Substitutions in a nanobody designed against a Paenibacillus family 2 glycosyl transferase

The target was a family 2 glycosyl transferase from Paenibacillus.

Target sequence: MIVKNESGRYLKQALERHRLYIDDAVIIDDGSTDDTIDICLQALDGIPVKLIRNEVSKFSNEITLRKQQWEETLSVNPQWILNLDADEWFEDRFTTEIRQLLDQSNTHVISFRLYDFWTNSAYREDSNWQAHLFYRPFLLRYNPDFPYVWKETPQHCGRFPENIYQQPNELSNLRLKHFGWANVADRLQKFNRYTLLDPDAVYGLKEQYLSIIDSNPHLIEWVD

Starting nanobody, numbered sequentially along the chain: QVQLQESGGGLVQPGGSLRLSCAASGSTLDDDPPGWYRQVPGKERELVATILSSGYTLFADSARGRFTISRGNAKNTVYLQMNNLKPEDTAVYYCWSAPDDFPGVGTWGQGTQVTVSS

Modelled complex:
């Protein structure tokens, strides 16, 4: 997991969930100035943690940060790599089902649907908020004999090497929750950033930005 | 905004084949990676196949090995070749396209019916 200034956000809740289904953690602190590191170590107490501190953030060149994360993760000799952000965790049944899923899998890549939460208990679904129809890779069986290739771009390089789907892959019906939009203050901050700093947004993108502050979003209550 | 139109649906016997086409207008499918979904009445739309921005393809387990997805030469058309069709493949098939960075703002076609019955 890569973290930066996650104090008072979702990091504690995410790690308290993750500790139920991980064997080890690799944490990259990418230049935090708050108690983010203390939150990581307290939430993961009793679990082996490899902690790396970047004094200067590498976020301006995402590929450098993702390659650092990849190399540090490989150094702990993993069988399976779960790569989640600080505001993401699975539905409750993941904890009881994941070990059997991995034991029965003959694949190298498992993809899941990501649900954009608009409250602590409901996700958004409308013409601008349909990401939960898409599958994205979050679990990778490490193969030391596979020639992994990264998308060498400063931004949008992905969580994993771009060629992982050359290996056998599967889709899971287990669901991943994303809380980056669940707090009103976070939504307003992101809205202000996008509308003030990205004035040349593509038409479809601009409609999504405006929808962030929609006073009557279509929300669906989460059912486990 | 891209507009999507599906064609090539119809009635086919079990074991038969169909080729679905999706034509885009207003944009190219290079910018907005395409996919095929299907819906049985009373169920959620489910992924059938998609072409990722990397050029690799994703298939649902029910489609893997029987279906292929491809782009047309003009880069405004996507095809779903469906072979060895089964009664459980009966559904409305939808073309979908979304920007890589903003998949939640994608566009649906109006759908084409596929019916597999003896």
């Amino acid at each position: 997991m890569i973290v930066k200034n996650e104090s008072g956000r979702y990091l504690k809740q995410a790690l308290e969930r993750h500790r139920l289904y991980i064997d080890d953690a690799v944490i990259i602190d990418d230049g935090s100035t708050d108690d983010t590191i203390d939150i990581c170590l307290q939430a993961l107490d009793g679990i082996p943690v490899k902690l790396i501190r970047n004094e200067v953030s590498k976020f301006s060149n995402e590929i450098t940060l993702r390659k650092q994360q990849w190399e540090e993760t490989l150094s702990v000799n993993p069988q399976w790599i779960l790569n989640l952000d600080a505001d993401e965790w699975f539905e409750d049944r993941f904890t009881t089902e994941i070990r059997q899923l991995l034991d029965q899998s003959n694949t190298h890549v498992i993809s899941f649907r990501l649900y954009d939460f608009w409250t602590n208990s409901a996700y958004r679904e409308d013409s601008n908020w349909q990401a939960h129809l898409f599958y994205r890779p979050f679990l990778l069986r490490y193969n030391p004999d596979f020639p992994y290739v990264w998308k060498e771009t400063p931004q949008h390089c992905g969580r994993f090497p771009e060629n992982i789907y050359q290996q056998p892959n599967e889709l899971s019906n287990l669901r991943l929750k994303h809380f980056g939009w669940a707090n009103v203050a976070d939504r307003l901050q992101k809205f202000n950033r996008y509308t003030l700093l990205d004035p040349d947004a593509v038409y479809g993108l601009k409609e999504q930005y405006l929808s962030i502050i929609d006073s009557n979003p279509h929300l669906i209550e989460w059912v486990d | 905004q891209v507009q999507l139109q599906e064609s090539g649906g119809g009635l086919v016997q079990p074991g038969g084949s169909l080729r679905l086409s999706c034509a885009a207008s207003g944009s190219t499918l290079d910018d907005d990676p395409p996919g095929w979904y299907r819906q049985v009445p009373g169920k959620e739309r489910e992924l059938v196949a998609t072409i990722l921005s990397s050029g690799y393809t994703l298939f649902a387990d029910s489609a893997r090995g029987r279906f292929t997805i491809s782009r047309g030469n003009a880069k405004n058309t996507v095809y779903l070749q469906m072979n060895n069709l089964k009664p459980e493949d009966t559904a409305v098939y939808y073309c979908w396209s979304a920007p890589d960075d903003f998949p939640g703002v994608g566009t649906w076609g109006q759908g084409t019916q596929v019916t597999v019955s003896s």

All structures and binding changes were computed from predicted interfaces, and none was measured.

Candidate 1. The substitution p.Leu58Glu replaced a CDR2 leucine that rested against target Tyr165. It was predicted to hurt binding severely relative to the starting design, which remained the incumbent. No reliable pose was obtained, but burying a carboxylate where a nonpolar side chain had covered an aromatic ring would probably be costly.

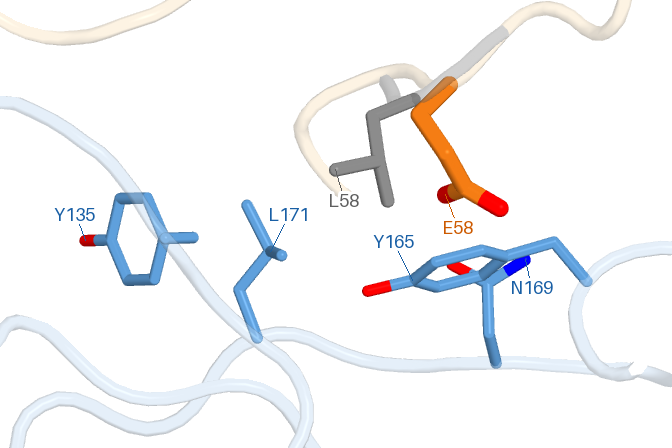
The p.Leu58Glu variant laid onto the incumbent's pose, with the old side chain gray, the new one orange and target residues, including Tyr165 and Leu171, blue. Only one of the repeated predictions is pictured each time, with dashes for its possible hydrogen bonds; the text follows the consensus of the predictions, so the two can differ.

Candidate 2. In p.Tyr56Lys/p.Leu58Phe/p.Phe59Tyr, three CDR2 residues changed together. Tyr56 had lain against target Asn163, Tyr165 and Gln166, hydrogen-bonding to the last, while Leu58 had met target Tyr165 and Phe59 had grazed target Leu171. The computed result was a large loss relative to the incumbent. The variant could not be placed with confidence. Disturbed packing around target Tyr165 was a plausible cause, although this candidate did not separate the substitutions.

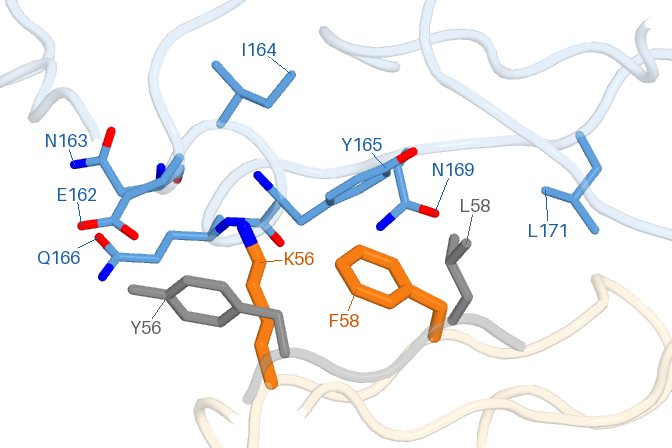
The p.Leu58Phe and p.Tyr56Lys substitutions laid onto the incumbent's pose near target Asn163, Tyr165 and Gln166.

Candidate 3. The CDR3 substitution p.Gly104Ser added a side chain to a residue whose backbone had hydrogen-bonded to the backbone of target Trp129 and Gln130. Predicted binding was essentially preserved, and the incumbent was retained. Ser104 leaned on target Gln130 in place of those bonds. Binder Phe102 and Trp108 gained packing with target His156 and Phe134, respectively, while binder Tyr37 and Tyr56 lost hydrogen bonds, so gains and losses may have cancelled.

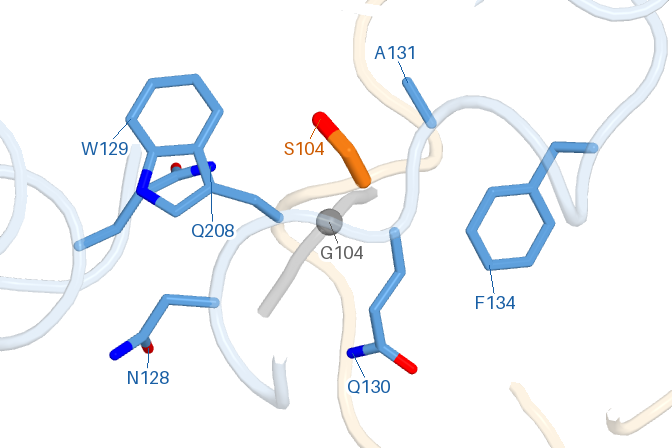
The p.Gly104Ser substitution beside target Trp129, Gln130 and Ala131.

Candidate 4. The combination p.Leu58Phe/p.Phe59Leu/p.Gly104Asp altered the leucine on target Tyr165, the phenylalanine near target Leu171 and the glycine bonded to target Trp129 and Gln130. Introduced into the incumbent, it was predicted to loosen binding greatly and was discarded. No dependable pose emerged, leaving it unclear whether the CDR2 changes or the new CDR3 charge mattered more.

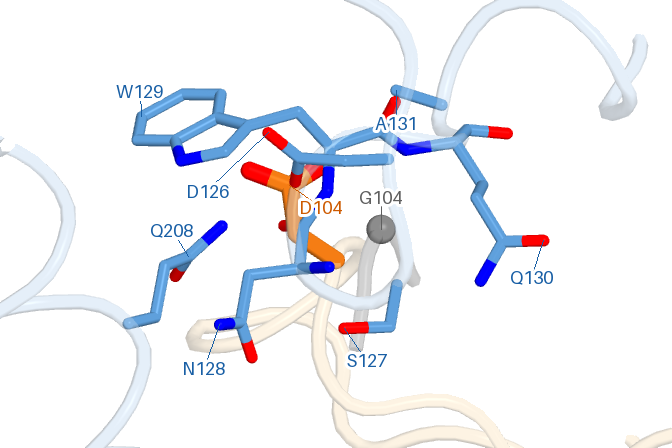
The p.Gly104Asp substitution laid onto the incumbent's pose near target Asn128, Trp129 and Gln130.

Candidate 5. The substitution p.Leu58Phe, made alone, enlarged the side chain that contacted target Tyr165. When it was modelled, the complex was strongly destabilized, and the incumbent stood. The binder again lacked a credible pose, suggesting that a rigid ring did not fit where leucine had, despite being hydrophobic. This substitution could by itself have accounted for candidates 2 and 4, so their other substitutions could not be judged.

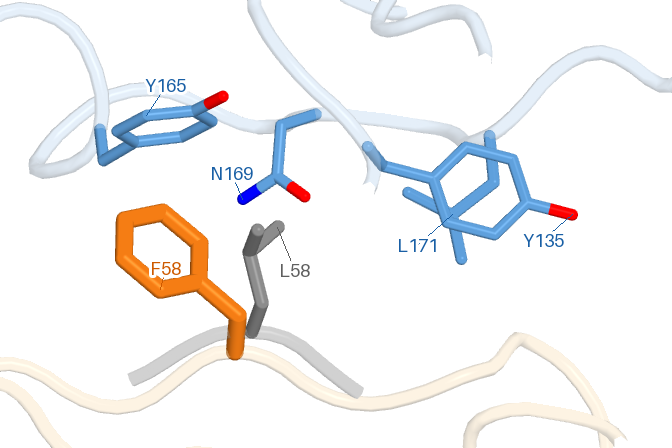
The p.Leu58Phe variant laid onto the incumbent's pose among target Tyr135, Tyr165, Asn169 and Leu171.

Candidate 6. The substitution p.Phe59Tyr added a hydroxyl to a CDR2 ring that had only brushed target Leu171. With it, the nanobody was expected to bind much as before, and it was not adopted. Tyr59 made the same marginal contact, and probably lay too far toward the edge of the interface for the hydroxyl to matter.

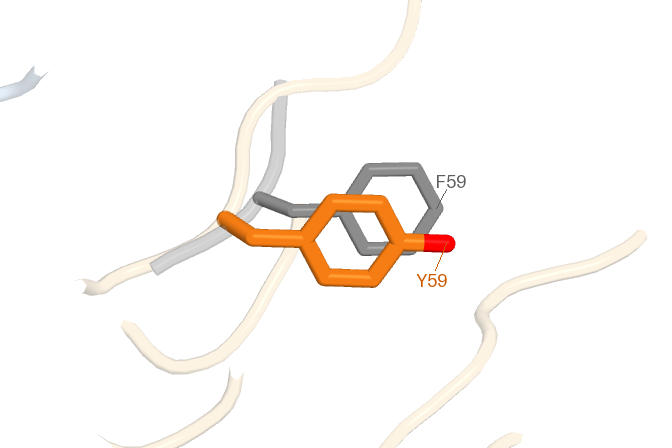
The p.Phe59Tyr substitution, with no target residue close enough to be drawn.

Candidate 7. The CDR3 combination p.Trp96Leu/p.Asp101Asn/p.Phe102Val replaced a tryptophan lying on target Gln130 and Phe134, an aspartate against target His156 and a phenylalanine against target Leu205. It was predicted to hurt binding badly and was dropped. No trustworthy pose was found. Shrinking two aromatic side chains may have removed needed packing surface, but no single substitution could be blamed.

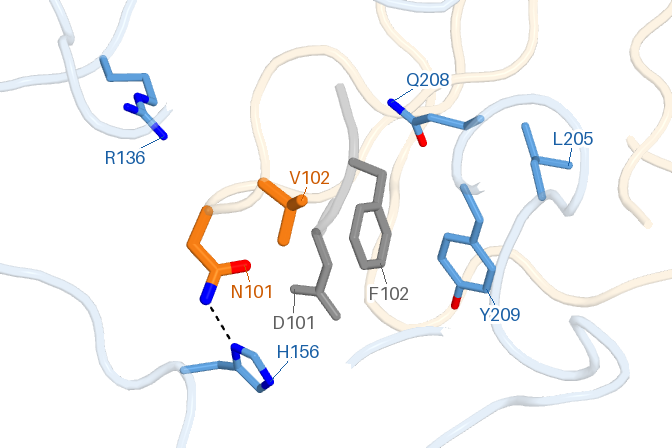
The p.Phe102Val and p.Asp101Asn substitutions with target Arg136, His156, Leu205 and Gln208.

Candidate 8. In p.Asp101Phe, an aromatic ring replaced the acidic side chain that abutted target His156. The computed result was approximate parity with the incumbent, which was kept. Phe101 lay against the same histidine, implying that this contact did not depend on a negative charge.

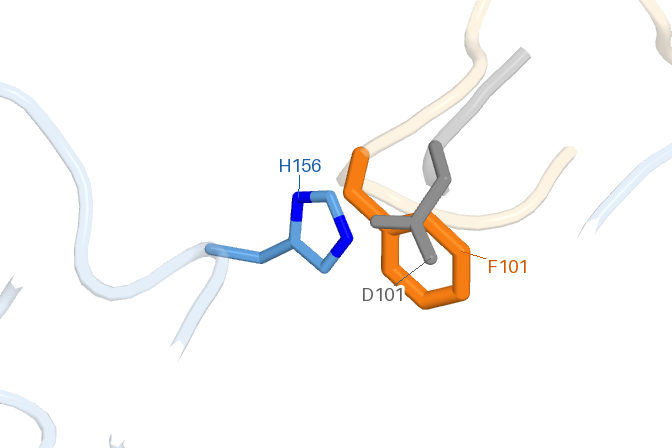
The p.Asp101Phe substitution next to target His156.

Candidate 9. The CDR2 substitution p.Ser54Gly removed the side chain of a serine in faint contact with target Glu162. Predicted binding was improved, and the variant became the incumbent. Gly54 had no persistent target contact. Elsewhere, binder Asp100 gained a salt bridge to target Lys151, and binder Glu44 came near the like-charged target Glu125. Glycine may have let the loop settle differently, but the local contacts did not explain the gain.

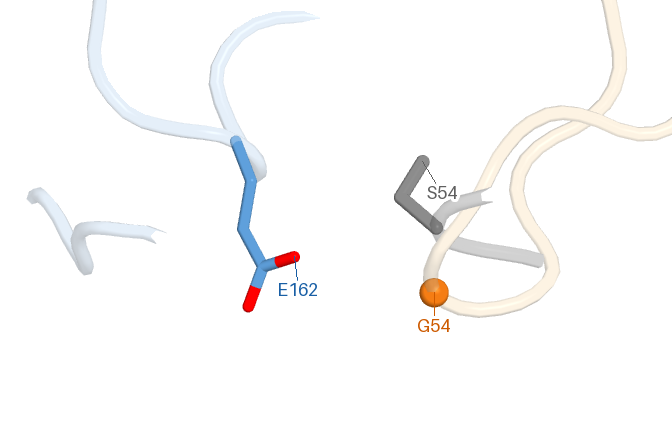
The p.Ser54Gly substitution near target Glu162.

Candidate 10. The substitution p.Asp100Glu lengthened the CDR3 side chain that had just paired with target Lys151. Built into the new incumbent, it left predicted binding about the same and was not carried forward. Glu100 only skimmed the lysine, and binder Glu44 no longer lay close to target Glu125. Either the salt bridge was worth little, or reduced repulsion offset its loss.

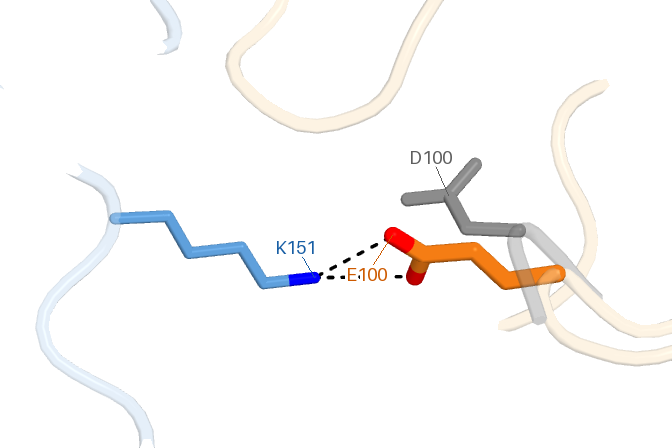
The p.Asp100Glu substitution beside target Lys151.

Candidate 11. In p.Phe102Asn, a small amide replaced the ring that had rested on target Leu205. When it was modelled, the stability of the complex was little affected, and the incumbent remained. Asn102 hydrogen-bonded to target Gln208, and the backbones of binder Gly104 and Gly106 bonded to target Gln130. The salt bridge to target Lys151 and the like-charge approach to target Glu125 both disappeared. Polar contacts apparently compensated for the lost packing.

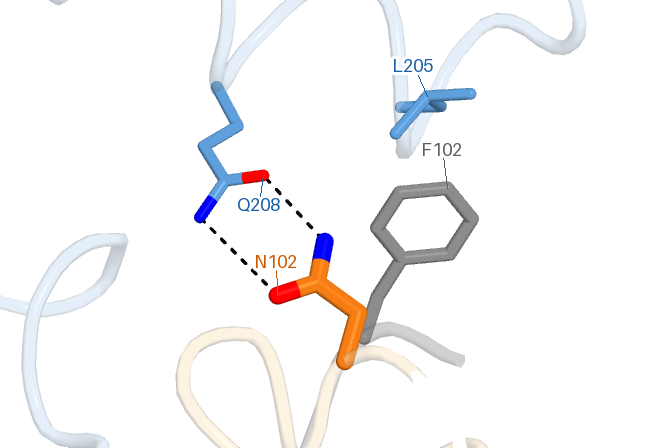
The p.Phe102Asn substitution with target Leu205 and Gln208.

Candidate 12. The combination p.Pro99Glu/p.Asp101Glu/p.Phe102Asp made CDR3 more acidic. Pro99 had had no lasting target contact, whereas Asp101 and Phe102 had touched target His156 and Leu205, respectively. The nanobody was expected to bind less avidly, and the variant was set aside. Glu101 formed a salt bridge with target Lys151, but Glu99 found no partner and Asp102 scarcely reached target His156. Despite some new packing elsewhere, binder Tyr37, Tyr56 and Leu58 lost their packing with target Leu133, Asn163 and Tyr165, respectively. The run of acidic residues may have shifted the binder at the expense of these contacts.

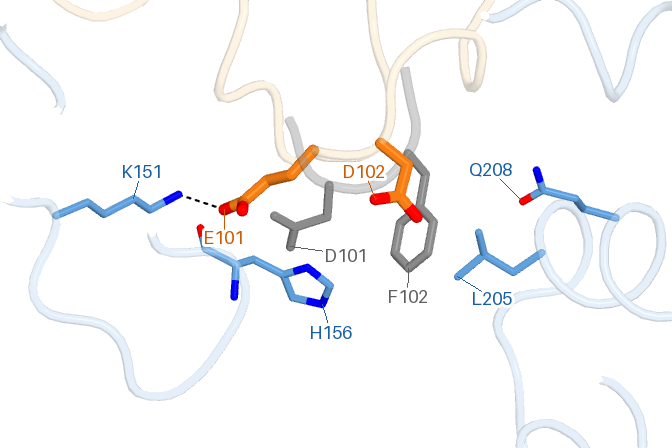
The p.Asp101Glu and p.Phe102Asp substitutions with target Lys151, His156, Leu205 and Gln208.

Candidate 13. The combination p.Leu52Val/p.Gly104Asn/p.Val105Ile spanned CDR2 and CDR3. In the incumbent, Leu52 met target Tyr165, Gly104 lay loosely along target Ser127 to Ala131 and Phe134, and Val105 contacted target Asn128 and Gln208. The set was predicted to help binding, and all three substitutions joined p.Ser54Gly in the incumbent. Val52 stayed on target Tyr165, Asn104 sat against target Ala131 and hydrogen-bonded to its backbone, and Ile105 reached target Gly204, Leu205 and Gln208. Binder Ser53 gained a hydrogen bond to target Glu162, and binder Phe102 and Trp108 gained packing, while binder Tyr37 lost packing with target Leu133 and the salt bridge to target Lys151 broke. An amide able to bond to the target backbone and a larger aliphatic neighbour plausibly improved the fit, although no substitution was isolated.

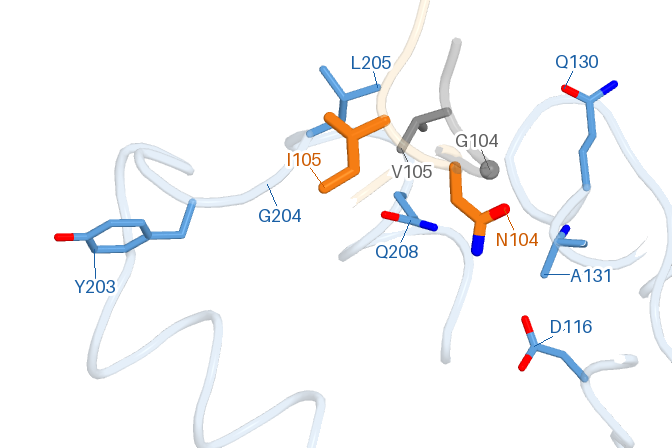
The p.Gly104Asn and p.Val105Ile substitutions among target Gln130, Ala131, Gly204, Leu205 and Gln208.

Candidate 14. The substitution p.Pro33Ala changed a CDR1 proline that had no stable contact with the target. The predicted result was near parity, and the incumbent was unchanged. Ala33 likewise stayed clear of the target, suggesting that the interface did not rely on proline's rigidity here.

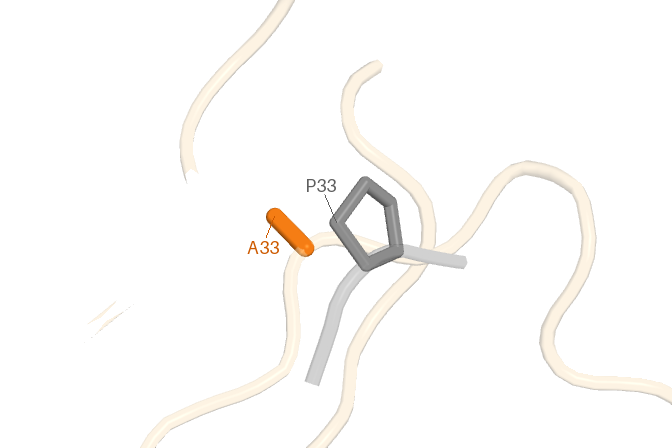
The p.Pro33Ala substitution, with no target residue near enough to be shown.

Candidate 15. In p.Leu58Ile/p.Asp101Phe/p.Phe102Tyr, the replaced leucine had been in contact with target Tyr165 and Leu171, and both CDR3 residues with target His156. Computed binding was impaired, and the incumbent was kept. Ile58 held target Tyr165 but lost Leu171, Phe101 stayed on target His156, and Tyr102 made no consistent contact. Because p.Asp101Phe had been neutral in an earlier background, the altered branching at position 58 or the disengagement of position 102 seemed the likelier cause.

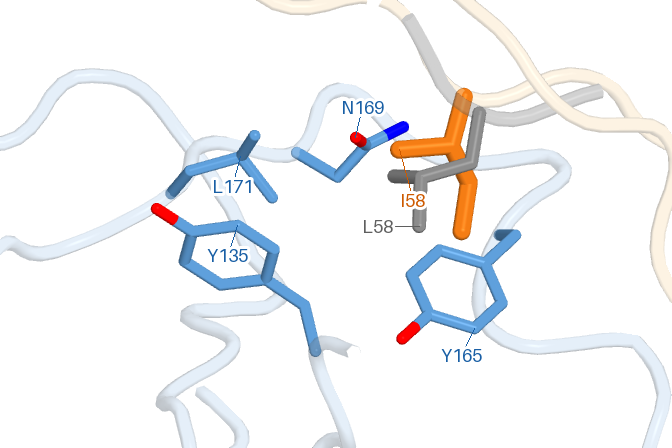
The p.Leu58Ile substitution among target Tyr135, Tyr165, Asn169 and Leu171.

Candidate 16. The substitution p.Ala98Gly removed a methyl group from a CDR3 residue that had touched target Phe134 in the starting design but had no regular contact in the incumbent. It was predicted to tighten binding and was adopted. Gly98 had no stable contact either, but binder Pro103 gained packing with target Ala131, and binder Asn104 with target Asn128. The benefit was probably indirect, with greater backbone freedom letting the loop lie closer to the target.

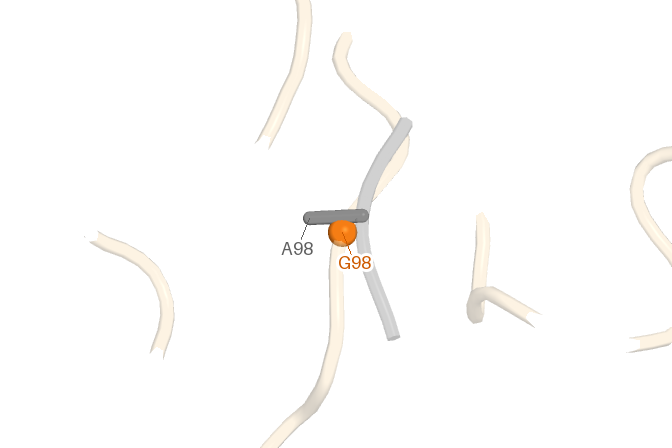
The p.Ala98Gly substitution, with no target residue within drawing range.

Candidate 16 was the best design overall. It carried p.Leu52Val/p.Ser54Gly/p.Ala98Gly/p.Gly104Asn/p.Val105Ile, had a confidently modelled interface and was predicted to bind far better than the starting nanobody.

Final sequence: QVQLQESGGGLVQPGGSLRLSCAASGSTLDDDPPGWYRQVPGKERELVATIVSGGYTLFADSARGRFTISRGNAKNTVYLQMNNLKPEDTAVYYCWSGPDDFPNIGTWGQGTQVTVSS

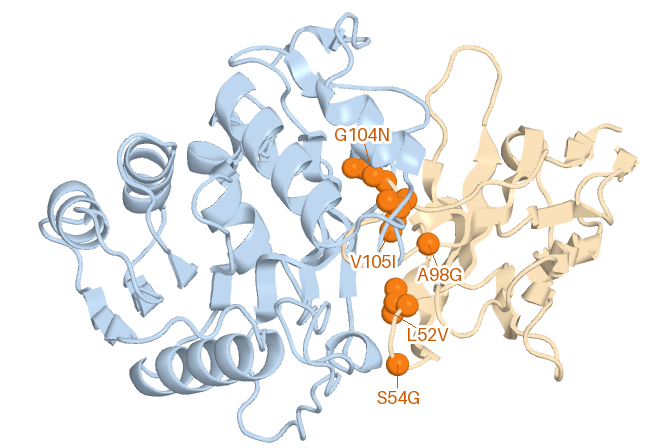
The whole final complex, with the target pale blue, the binder pale orange and side chains that differ from the start as orange spheres.

Overall, the predictions favored a binder that covered two target patches. At the first, binder Val52, Tyr56 and Leu58 surrounded target Tyr165, while Ser53 and the Gly54 backbone hydrogen-bonded to target Glu162. Position 58 called for leucine: glutamate and phenylalanine each caused a large predicted loss, and isoleucine appeared only in an unfavorable combination.

At the second patch, binder Tyr37, Trp96, Pro103 and Trp108 supplied rings that packed around target Phe134. The favored design placed an amide at position 104, hydrogen-bonded to target Asp116 and the backbone of target Gln130 and Ala131, and a bulky aliphatic residue at 105, against target Gly204 and Leu205. In the binder framework, Glu44 paired with target Arg113 and Leu47 lay on target Tyr135. Glycine was favored at binder positions 54 and 98, probably for loop conformation, whereas positions 33, 59, 100, 101 and 102 each tolerated the single substitution tested. The predictions argued against adding charge or bulk at position 58, shrinking the CDR3 aromatics together, or crowding that loop with acidic residues.